The target was an HTH merR-type domain-containing protein, or one domain of it: MLIGELSRRTGVSTRLLRYYEEQGLLTPGRGTNGYRHYGEDAVLTVQRIRVLLGAGLTTEVIRTVLPCVRGTGTGFEWCTEVRSVLEGELASMDARIDALRRNRDAVAAYLAQPADGASRNEAP

The starting design was a minibinder of 93 residues: GIDVRRAVLAMDALRNQLEVIIKAVERADDDDDDEEDDERDRRLFRSLASRLKTVVALALATDDPALRRYARSRARSVRSMERRFRRAMRRRR

Predicted structure:
Amino acid sequence: MLIGELSRRTGVSTRLLRYYEEQGLLTPGRGTNGYRHYGEDAVLTVQRIRVLLGAGLTTEVIRTVLPCVRGTGTGFEWCTEVRSVLEGELASMDARIDALRRNRDAVAAYLAQPADGASRNEAP
Amino acid sequence: GIDVRRAVLAMDALRNQLEVIIKAVERADDDDDDEEDDERDRRLFRSLASRLKTVVALALATDDPALRRYARSRARSVRSMERRFRRAMRRRR
């Protein structure tokens, strides 16, 4: 199929499909007329790109992990090598959340301090 | 109540998706003028921006000061991204 039909079938603009191609996420073939041609598997690939972006992965990470995806439809199967990359991404996300949580706890501890000077004789 | 972890990850993922759309439009060739593409990009951008604003509003309604501060930063980012997207779309006429 040509890029226009892929756009219709996925609901993704041809600009966005060309951007995915530029980022190495989508690889068209060349037809007899020199135009970009996509197989039926391209629809699934575009859907997978959308899902992985929705999970918070960058296009760079998606480019690394996408070739190892094996499942059909909405399911994903990952090769063992890619699982370690995804676990690293998850750890990075958790580290950002933990940093935010520490900031929250620091602010909460500050707000829990007694009023300055006025609370020296305060009973529990 | 909103889960702080889920809220932060959702805001980051939605911002990432909005950035991808903006970059795709900004990097498109000048002769890439298609009203159907414009409508698809506008529809997708509006849907994701609306979802991001919803998560931001929920985060601002919490009593977590760090999450509220994070959400205000993202609210500013959404407004900036909307202006950038509109500018990029106008250059496609």

At one end of the site lay the target's Ser13, Thr14 and Arg15, met by Asp37, Asp38 and Asp41 of the binder's second helix. The binder's first helix ran across the target's Leu16, Tyr19 and Leu53 toward Met93, Arg96 and Ile97, while the start of its third helix met the target's Leu100, Arg104 and Val107. All structures and binding outcomes described here were computed, not measured. Each design was made from the running best, initially the starting sequence, and compared with it.

The first design combined R5D, R40K and A49L. The binder's Arg5 had formed a salt bridge with target Asp94 and packed on Ile97, its Arg40 had hydrogen-bonded to target Ser7 and leaned on Ser13, and its Ala49 had made no steady contact. The modelled interface was plausibly as stable as before, and the substitutions were not kept. Asp5 stayed on Ile97 and paired with target Arg101, Lys40 preserved the arginine's contacts while adding target Gly11, and Leu49 found no partner. One salt bridge seemed to have stood in for another.

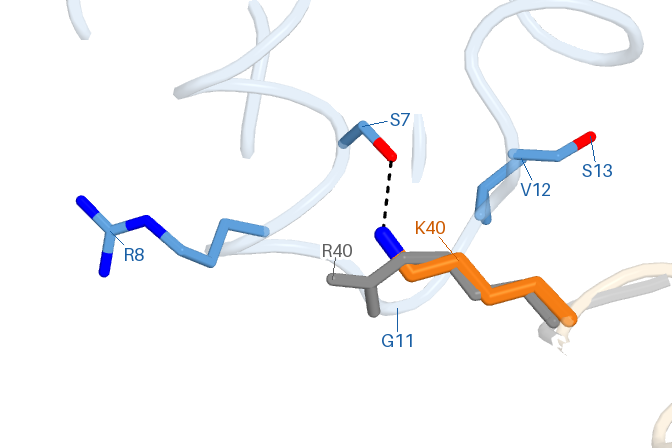
R40K beside target Ser7, Gly11 and Ser13, with the old side chain in gray, the new one in orange and the target's residues in blue. These views use one predicted model apiece and draw its polar contacts as dashes; the text goes by what most predictions agree on, which may be fewer bonds.

P65R replaced a proline at the start of the binder's third helix that had rested on target Val107. Taken on its own, it appeared binding-neutral in the prediction and was left behind. Arg65 lay against target Leu111 instead, so the aliphatic part of its side chain may have supplied a comparable contact.

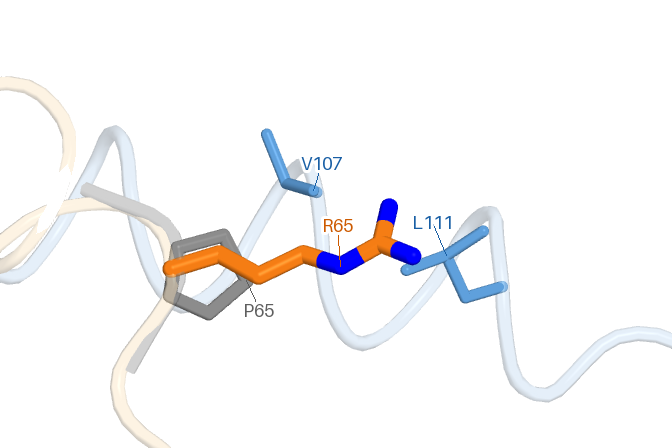
P65R with target Val107 and Leu111.

V20L, A24F and R43W came together. In the binder's first helix, Val20 had packed on target Tyr19, and Ala24 on target Leu16 and Tyr19; Arg43, in the second helix, had no regular partner. The bottom line was much poorer predicted binding. The binder could not be placed reliably, so no new contacts could be read. Crowding near Tyr19 was a possible cause, but all three substitutions remained suspects.

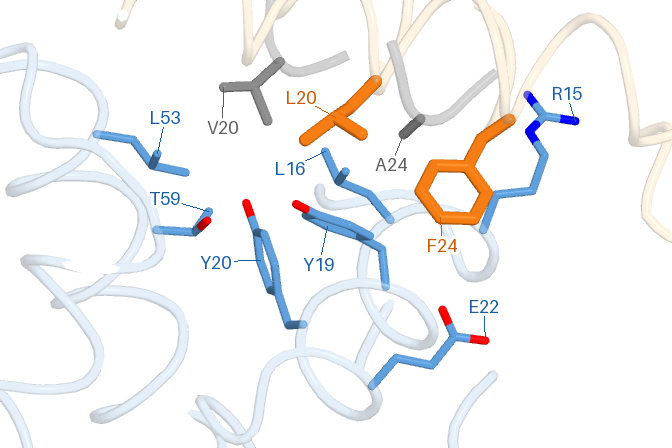
A24F and V20L near target Arg15, Leu16, Tyr19 and Leu53.

D41G removed a second-helix carboxylate that had hydrogen-bonded to target Ser13 and formed a salt bridge with Arg15. In this model, it appeared to leave the binder worse at binding the target. Gly41 only grazed Ser13, and the binder's Arg40 shifted from that serine toward target Ser7, Gly11 and Val12. The loss of both polar interactions was the likely reason, although glycine may also have destabilized the helix.

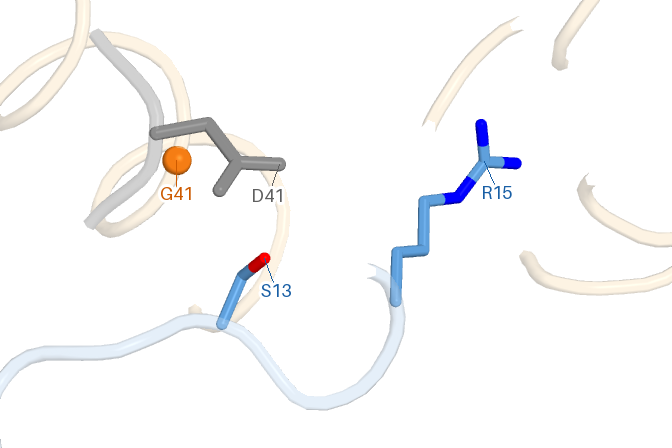
D41G with target Ser13 and Arg15.

A13L, A24V and A28F enlarged three binder alanines. Ala13 had lightly brushed the target from Leu53 to Gly56, Ala24 had sat on target Leu16 and Tyr19, and Ala28, in the loop after the first helix, had lain against target Arg15. Against the running best, the result was predicted to be a far poorer binder. No trustworthy pose emerged. An alanine in contact with its partner often has little room to grow, though this design could not show which position objected.

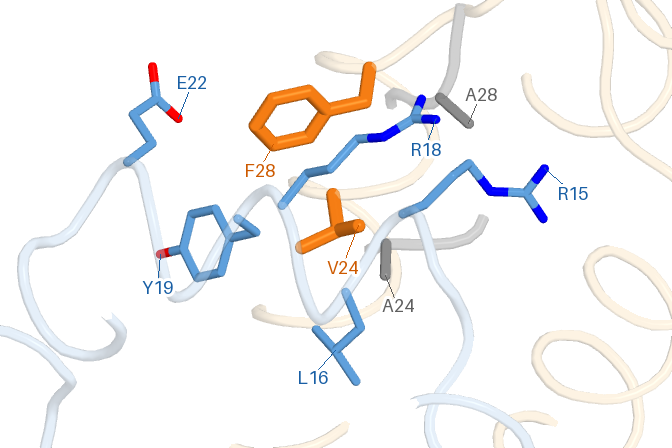
A24V and A28F near target Arg15, Leu16 and Tyr19.

K23Q changed a first-helix lysine that had packed on target Tyr19. With it present, the binder's grip was expected to hold about as before, and the running best was unchanged. Gln23 rested on the same ring, suggesting that the contact depended more on the side chain's methylene groups than on its charge.

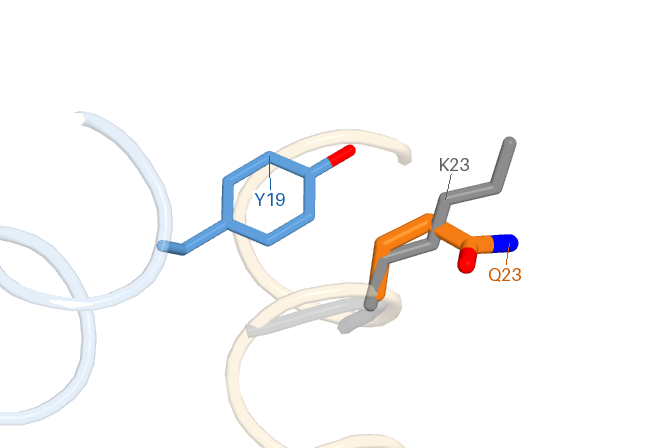
K23Q with target Tyr19.

R40K was then made alone, at the binder arginine that had met target Ser7 and Ser13. The predicted interface was plausibly as stable as before, so the substitution was not adopted. Lys40 again hydrogen-bonded to Ser7 and packed on Gly11 and Ser13. Either long hydrogen-bond donor seemed to suit this spot.

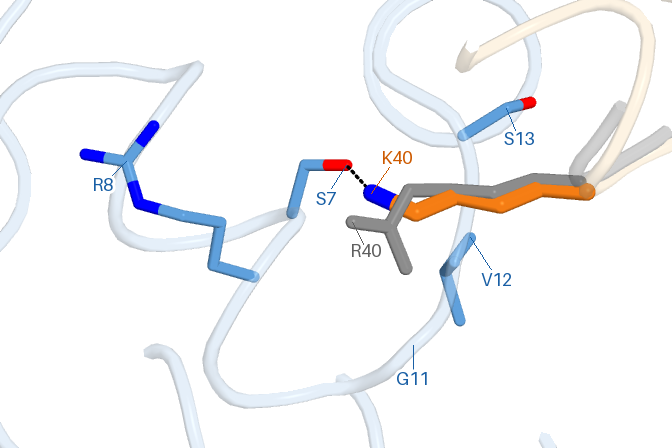
R40K with target Ser7, Gly11 and Ser13.

The next design joined R40K to L48H and R92L. Besides Arg40 with its two target serines, this involved the binder's Leu48, which had no steady contact, and Arg92, near the end of the third helix, which had only skimmed target Arg15. Taken together, the substitutions appeared to favor binding in the model, and all three were carried forward in a new running best. Lys40 kept the serine contacts and His48 made none. Leu92 packed on Arg15, and the binder's Asp32 now lay against that arginine in a salt bridge. Removing a positive charge near Arg15 may have helped. R40K alone had been neutral, but neither of the other substitutions was isolated, so the credit belonged to the set.

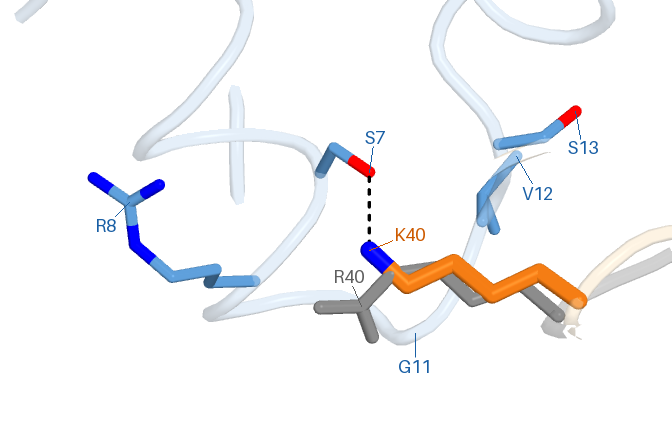
R40K near target Ser7, Arg8 and Ser13.

A24D put a carboxylate where the binder's alanine had packed on target Leu16 and Tyr19. The bottom line was a large drop in predicted binding, with no dependable pose to inspect. This single substitution showed that position 24 was sensitive in its own right. Aspartate probably brought both unwanted bulk and a poorly solvated charge to a close, nonpolar contact.

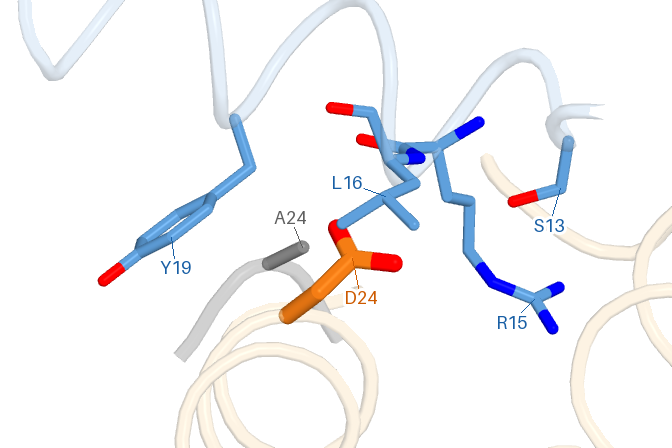
A24D near target Arg15, Leu16 and Tyr19.

R27Q, D32G and D38N each removed a charge from the binder. Arg27 had packed on target Tyr19 and paired with Glu22. Asp32, in the loop, had engaged target Arg15 through packing and a backbone hydrogen bond, and had formed salt bridges with it and Arg18. Asp38 had also paired with Arg15. In this model, the binder appeared no better or worse at binding, and the set was dropped. Gln27 stayed on Tyr19, Gly32 scarcely reached Arg15, and Asn38 hydrogen-bonded to it. The binder's Asp30 took up a salt bridge with Arg15, so the acidic loop may have compensated for the losses.

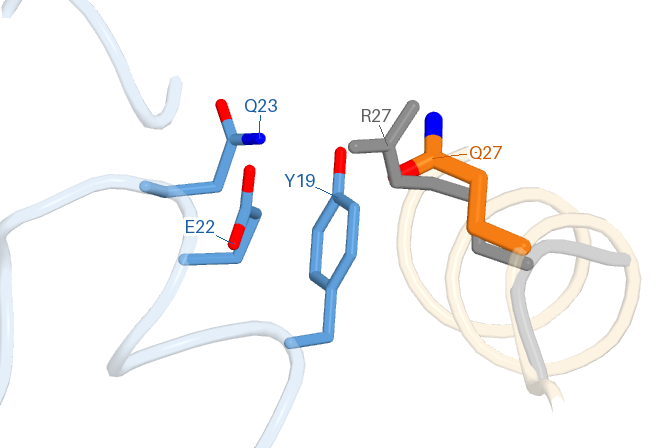
R27Q with target Tyr19, Glu22 and Gln23.

N16L, D33S and K40Q followed. The binder's Asn16, in the first helix, had hydrogen-bonded to the backbone of target Leu57, its Asp33 had lacked a steady partner, and its Lys40 had met target Ser7 and Ser13. Against the running best, binding was predicted to be essentially unchanged, and none was retained. The new leucine packed on target Leu53 and Gly56 through Thr58, perhaps offsetting the lost hydrogen bond. Gln40 kept the serine contacts and added a bond to the Ser13 backbone. Around target Arg15, the binder's Ser33 made slight contact, Val25 gained packing and Asp32 lost it.

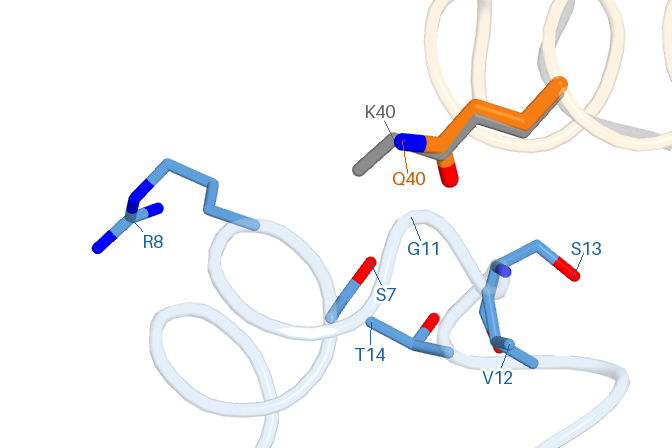
K40Q with target Ser7, Ser13 and Thr14.

Another design combined A24V, D37N and K40Q. The binder's Ala24 had rested on target Leu16 and Tyr19, and its Lys40 on the two serines. Its Asp37 had packed along target Ser13 to Arg15 and hydrogen-bonded to both the backbone and side chain of Thr14. With these substitutions present, the binder's hold was expected to loosen greatly. Val24 touched Arg15 and Tyr19 but not Leu16. Asn37 kept the Thr14 bonds with less packing, and Gln40 behaved as before. The binder's Lys23 left Tyr19, and its Asp32 left Arg15. Since K40Q had been tolerated in another combination, suspicion fell on the branched valine or the lost charge at position 37.

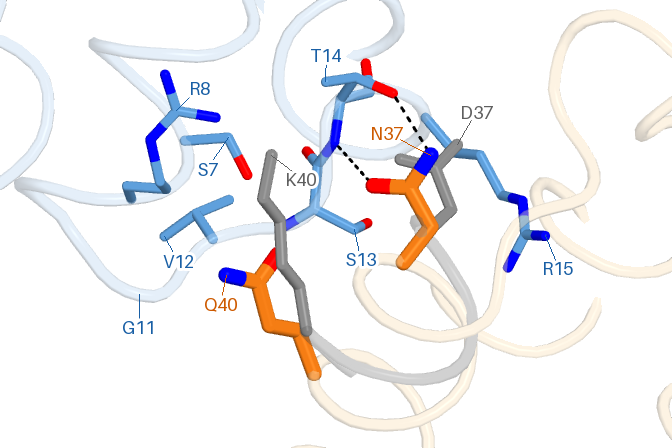
D37N and K40Q with target Ser7, Ser13, Thr14 and Arg15.

A13M lengthened the first-helix alanine that had just reached target Leu53 through Gly56. The modelled interface was plausibly less stable, and the alanine stayed. Met13 packed on target Ala55 and Gly56, but binder Leu9 lost target Ile97, binder Asp12 lost its salt bridge with Arg96, and binder Ala66 lost Leu100. The methionine seemed to act as a wedge, gaining local contact while displacing the binder elsewhere.

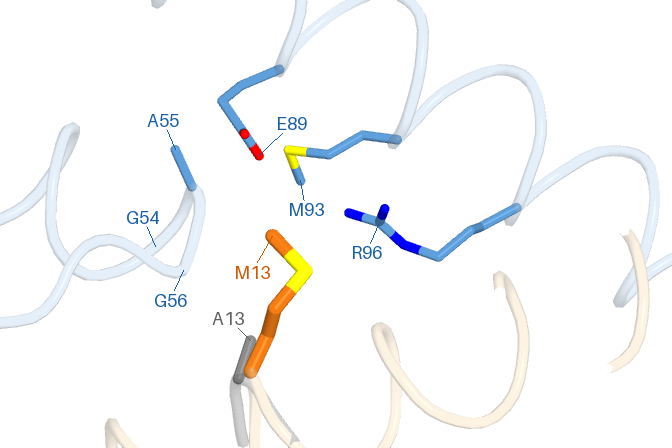
A13M near target Ala55, Gly56, Met93 and Arg96, with the old binder laid onto the new pose.

N16Y replaced the binder asparagine that had bonded to the backbone of target Leu57. Taken on its own, it appeared to favor binding in the prediction, and it was carried forward in the new running best. Tyr16 packed on target Leu53, Thr58 and Thr59 and hydrogen-bonded to both the backbone and side chain of Thr59. Leucine here had offered packing without a net gain, albeit alongside other substitutions. Tyrosine's advantage probably lay in combining a broad ring with a hydroxyl group.

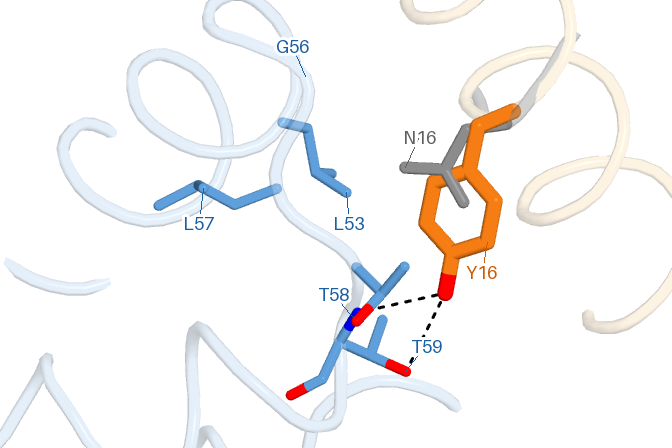
N16Y with target Leu53, Leu57, Thr58 and Thr59.

R5N, A24E and L44D were made together. The binder's Arg5 had met target Asp94 and Ile97, its Ala24 had packed on target Leu16 and Tyr19, and its Leu44, in the second helix, had only brushed target Leu16 and Arg50. The bottom line was far poorer predicted binding. Asn5 kept only Ile97. Glu24 retained the alanine's partners and formed a salt bridge with target Arg15, while Asp44 paired with Arg50 and the binder's Lys40 bonded to the Ser7 backbone. However, Arg15 lost its packing with binder Ala28 and its salt bridge with binder Asp32. The cause was not isolated, but the result fitted a need for a small residue at position 24.

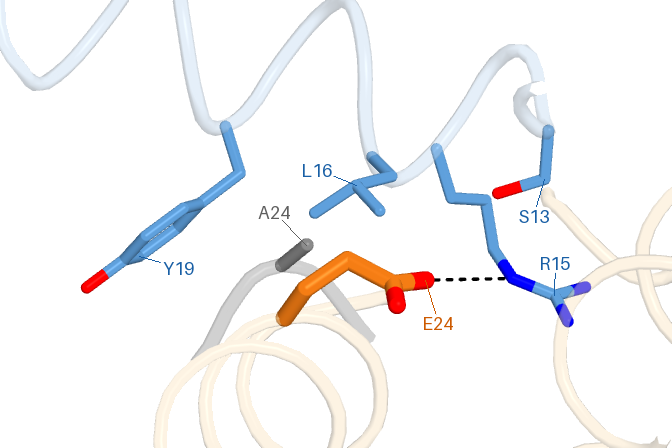
A24E with target Arg15, Leu16 and Tyr19.

R5D returned with V8L and D33S. The binder's Arg5 had engaged target Asp94 and Ile97, while its Val8 had made only glancing contact with target Leu100, as had its Asp33 with Arg15. In this model, the binder appeared neither better nor worse at binding, and the running best stood. Asp5 stayed on Ile97 and paired with target Arg101, and Ser33 remained marginal. Leu8 packed on target Arg96, Ile97 and Leu100, but the binder's Tyr70 lost Leu100, so the gain may have been merely a trade.

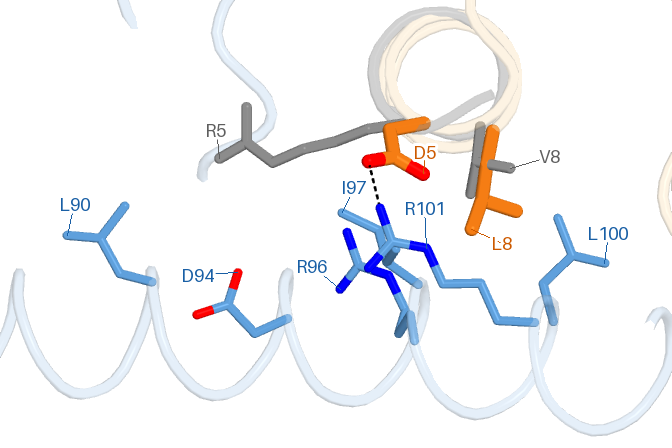
R5D and V8L with target Asp94, Arg96, Ile97, Leu100 and Arg101.

R5D alone reversed the charge of the binder residue that had paired with target Asp94 and packed on Ile97. Against the running best, it was predicted to leave binding about the same, and it was not kept. Asp5 again held Ile97 and paired with Arg101. With an acid and a base both within reach on the target, either charge could apparently find a partner.

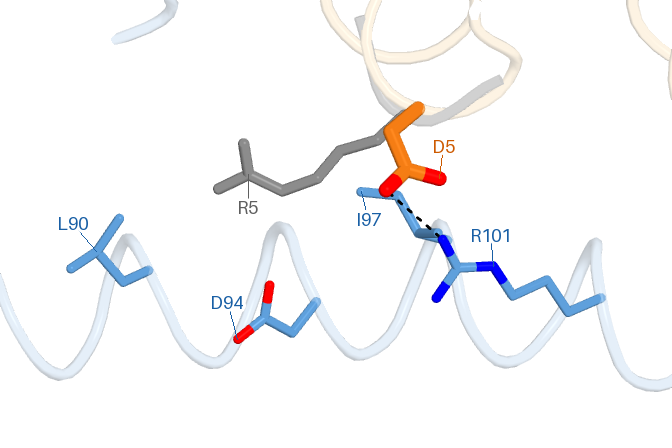
R5D with target Asp94, Ile97 and Arg101.

R5I, V20F and I21V all fell in the binder's first helix. Arg5 had met target Asp94 and Ile97, Val20 had packed on target Tyr19, and Ile21 had lightly touched target Leu16. With these substitutions present, the binder's hold was expected to loosen sharply. Ile5 packed on Ile97 and Arg101 without a salt bridge, Val21 had no steady contact, and Phe20 spread over target Tyr19, Tyr20, Leu53 and Thr59. Binder Val8 gained target Leu100, but binder Tyr16 lost its packing on Thr59, Leu9 lost Met93, and Ala66 lost Leu100. The phenylalanine may have crowded Tyr16 and shifted the helix, although its effect was not separated from the others.

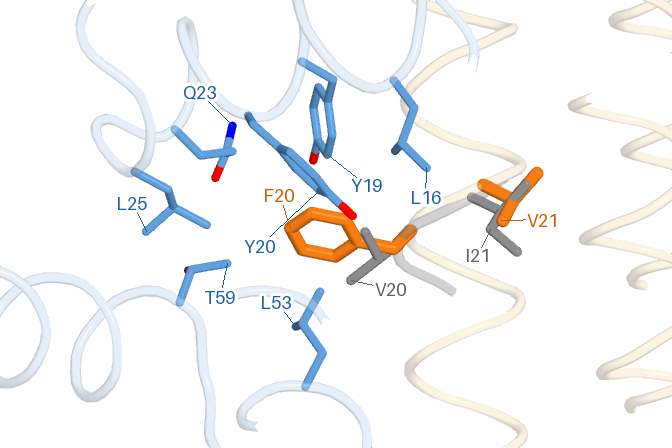
V20F and I21V near target Leu16, Tyr19, Tyr20, Leu53 and Thr59.

The best design overall carried N16Y, R40K, L48H and R92L. It was predicted to bind better than the starting design, and its interface was modelled with confidence: GIDVRRAVLAMDALRYQLEVIIKAVERADDDDDDEEDDEKDRRLFRSHASRLKTVVALALATDDPALRRYARSRARSVRSMERRFRRAMRRLR

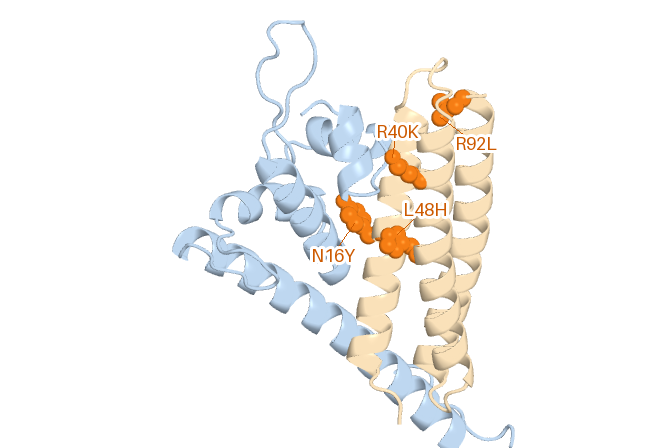
The whole final complex, with the target in pale blue, the binder in pale orange and the side chains that differ from the start as orange spheres.

Against this target, the predictions favored a closely fitted first helix beside an acidic patch. Binder position 16 did best with tyrosine, which could both pack on target Leu53 and hydrogen-bond to Thr59. Alanine was preferred at positions 13 and 24, and valine at 20, although position 20 was only altered in combinations. The binder's Asp41 was worth preserving for target Ser13 and Arg15, as, less certainly, was Asp37 for Thr14. Leucine at position 92, beside target Arg15, belonged to a favored combination. Farther along the site, the binder's Leu9, Asp12 and Ala66 held the target's Met93 to Arg104 stretch, and some of their contacts were lost in poorer designs.

There was more freedom at binder position 5, which accepted either charge, at 23, which accepted glutamine, and at 40, which accepted several long hydrogen-bond donors. The predictions argued chiefly against stripping the side chain from position 41 and against adding bulk at 13, 20 or 24, or an acid at 24. Where the fit was already close, new local contacts tended to cost established ones elsewhere.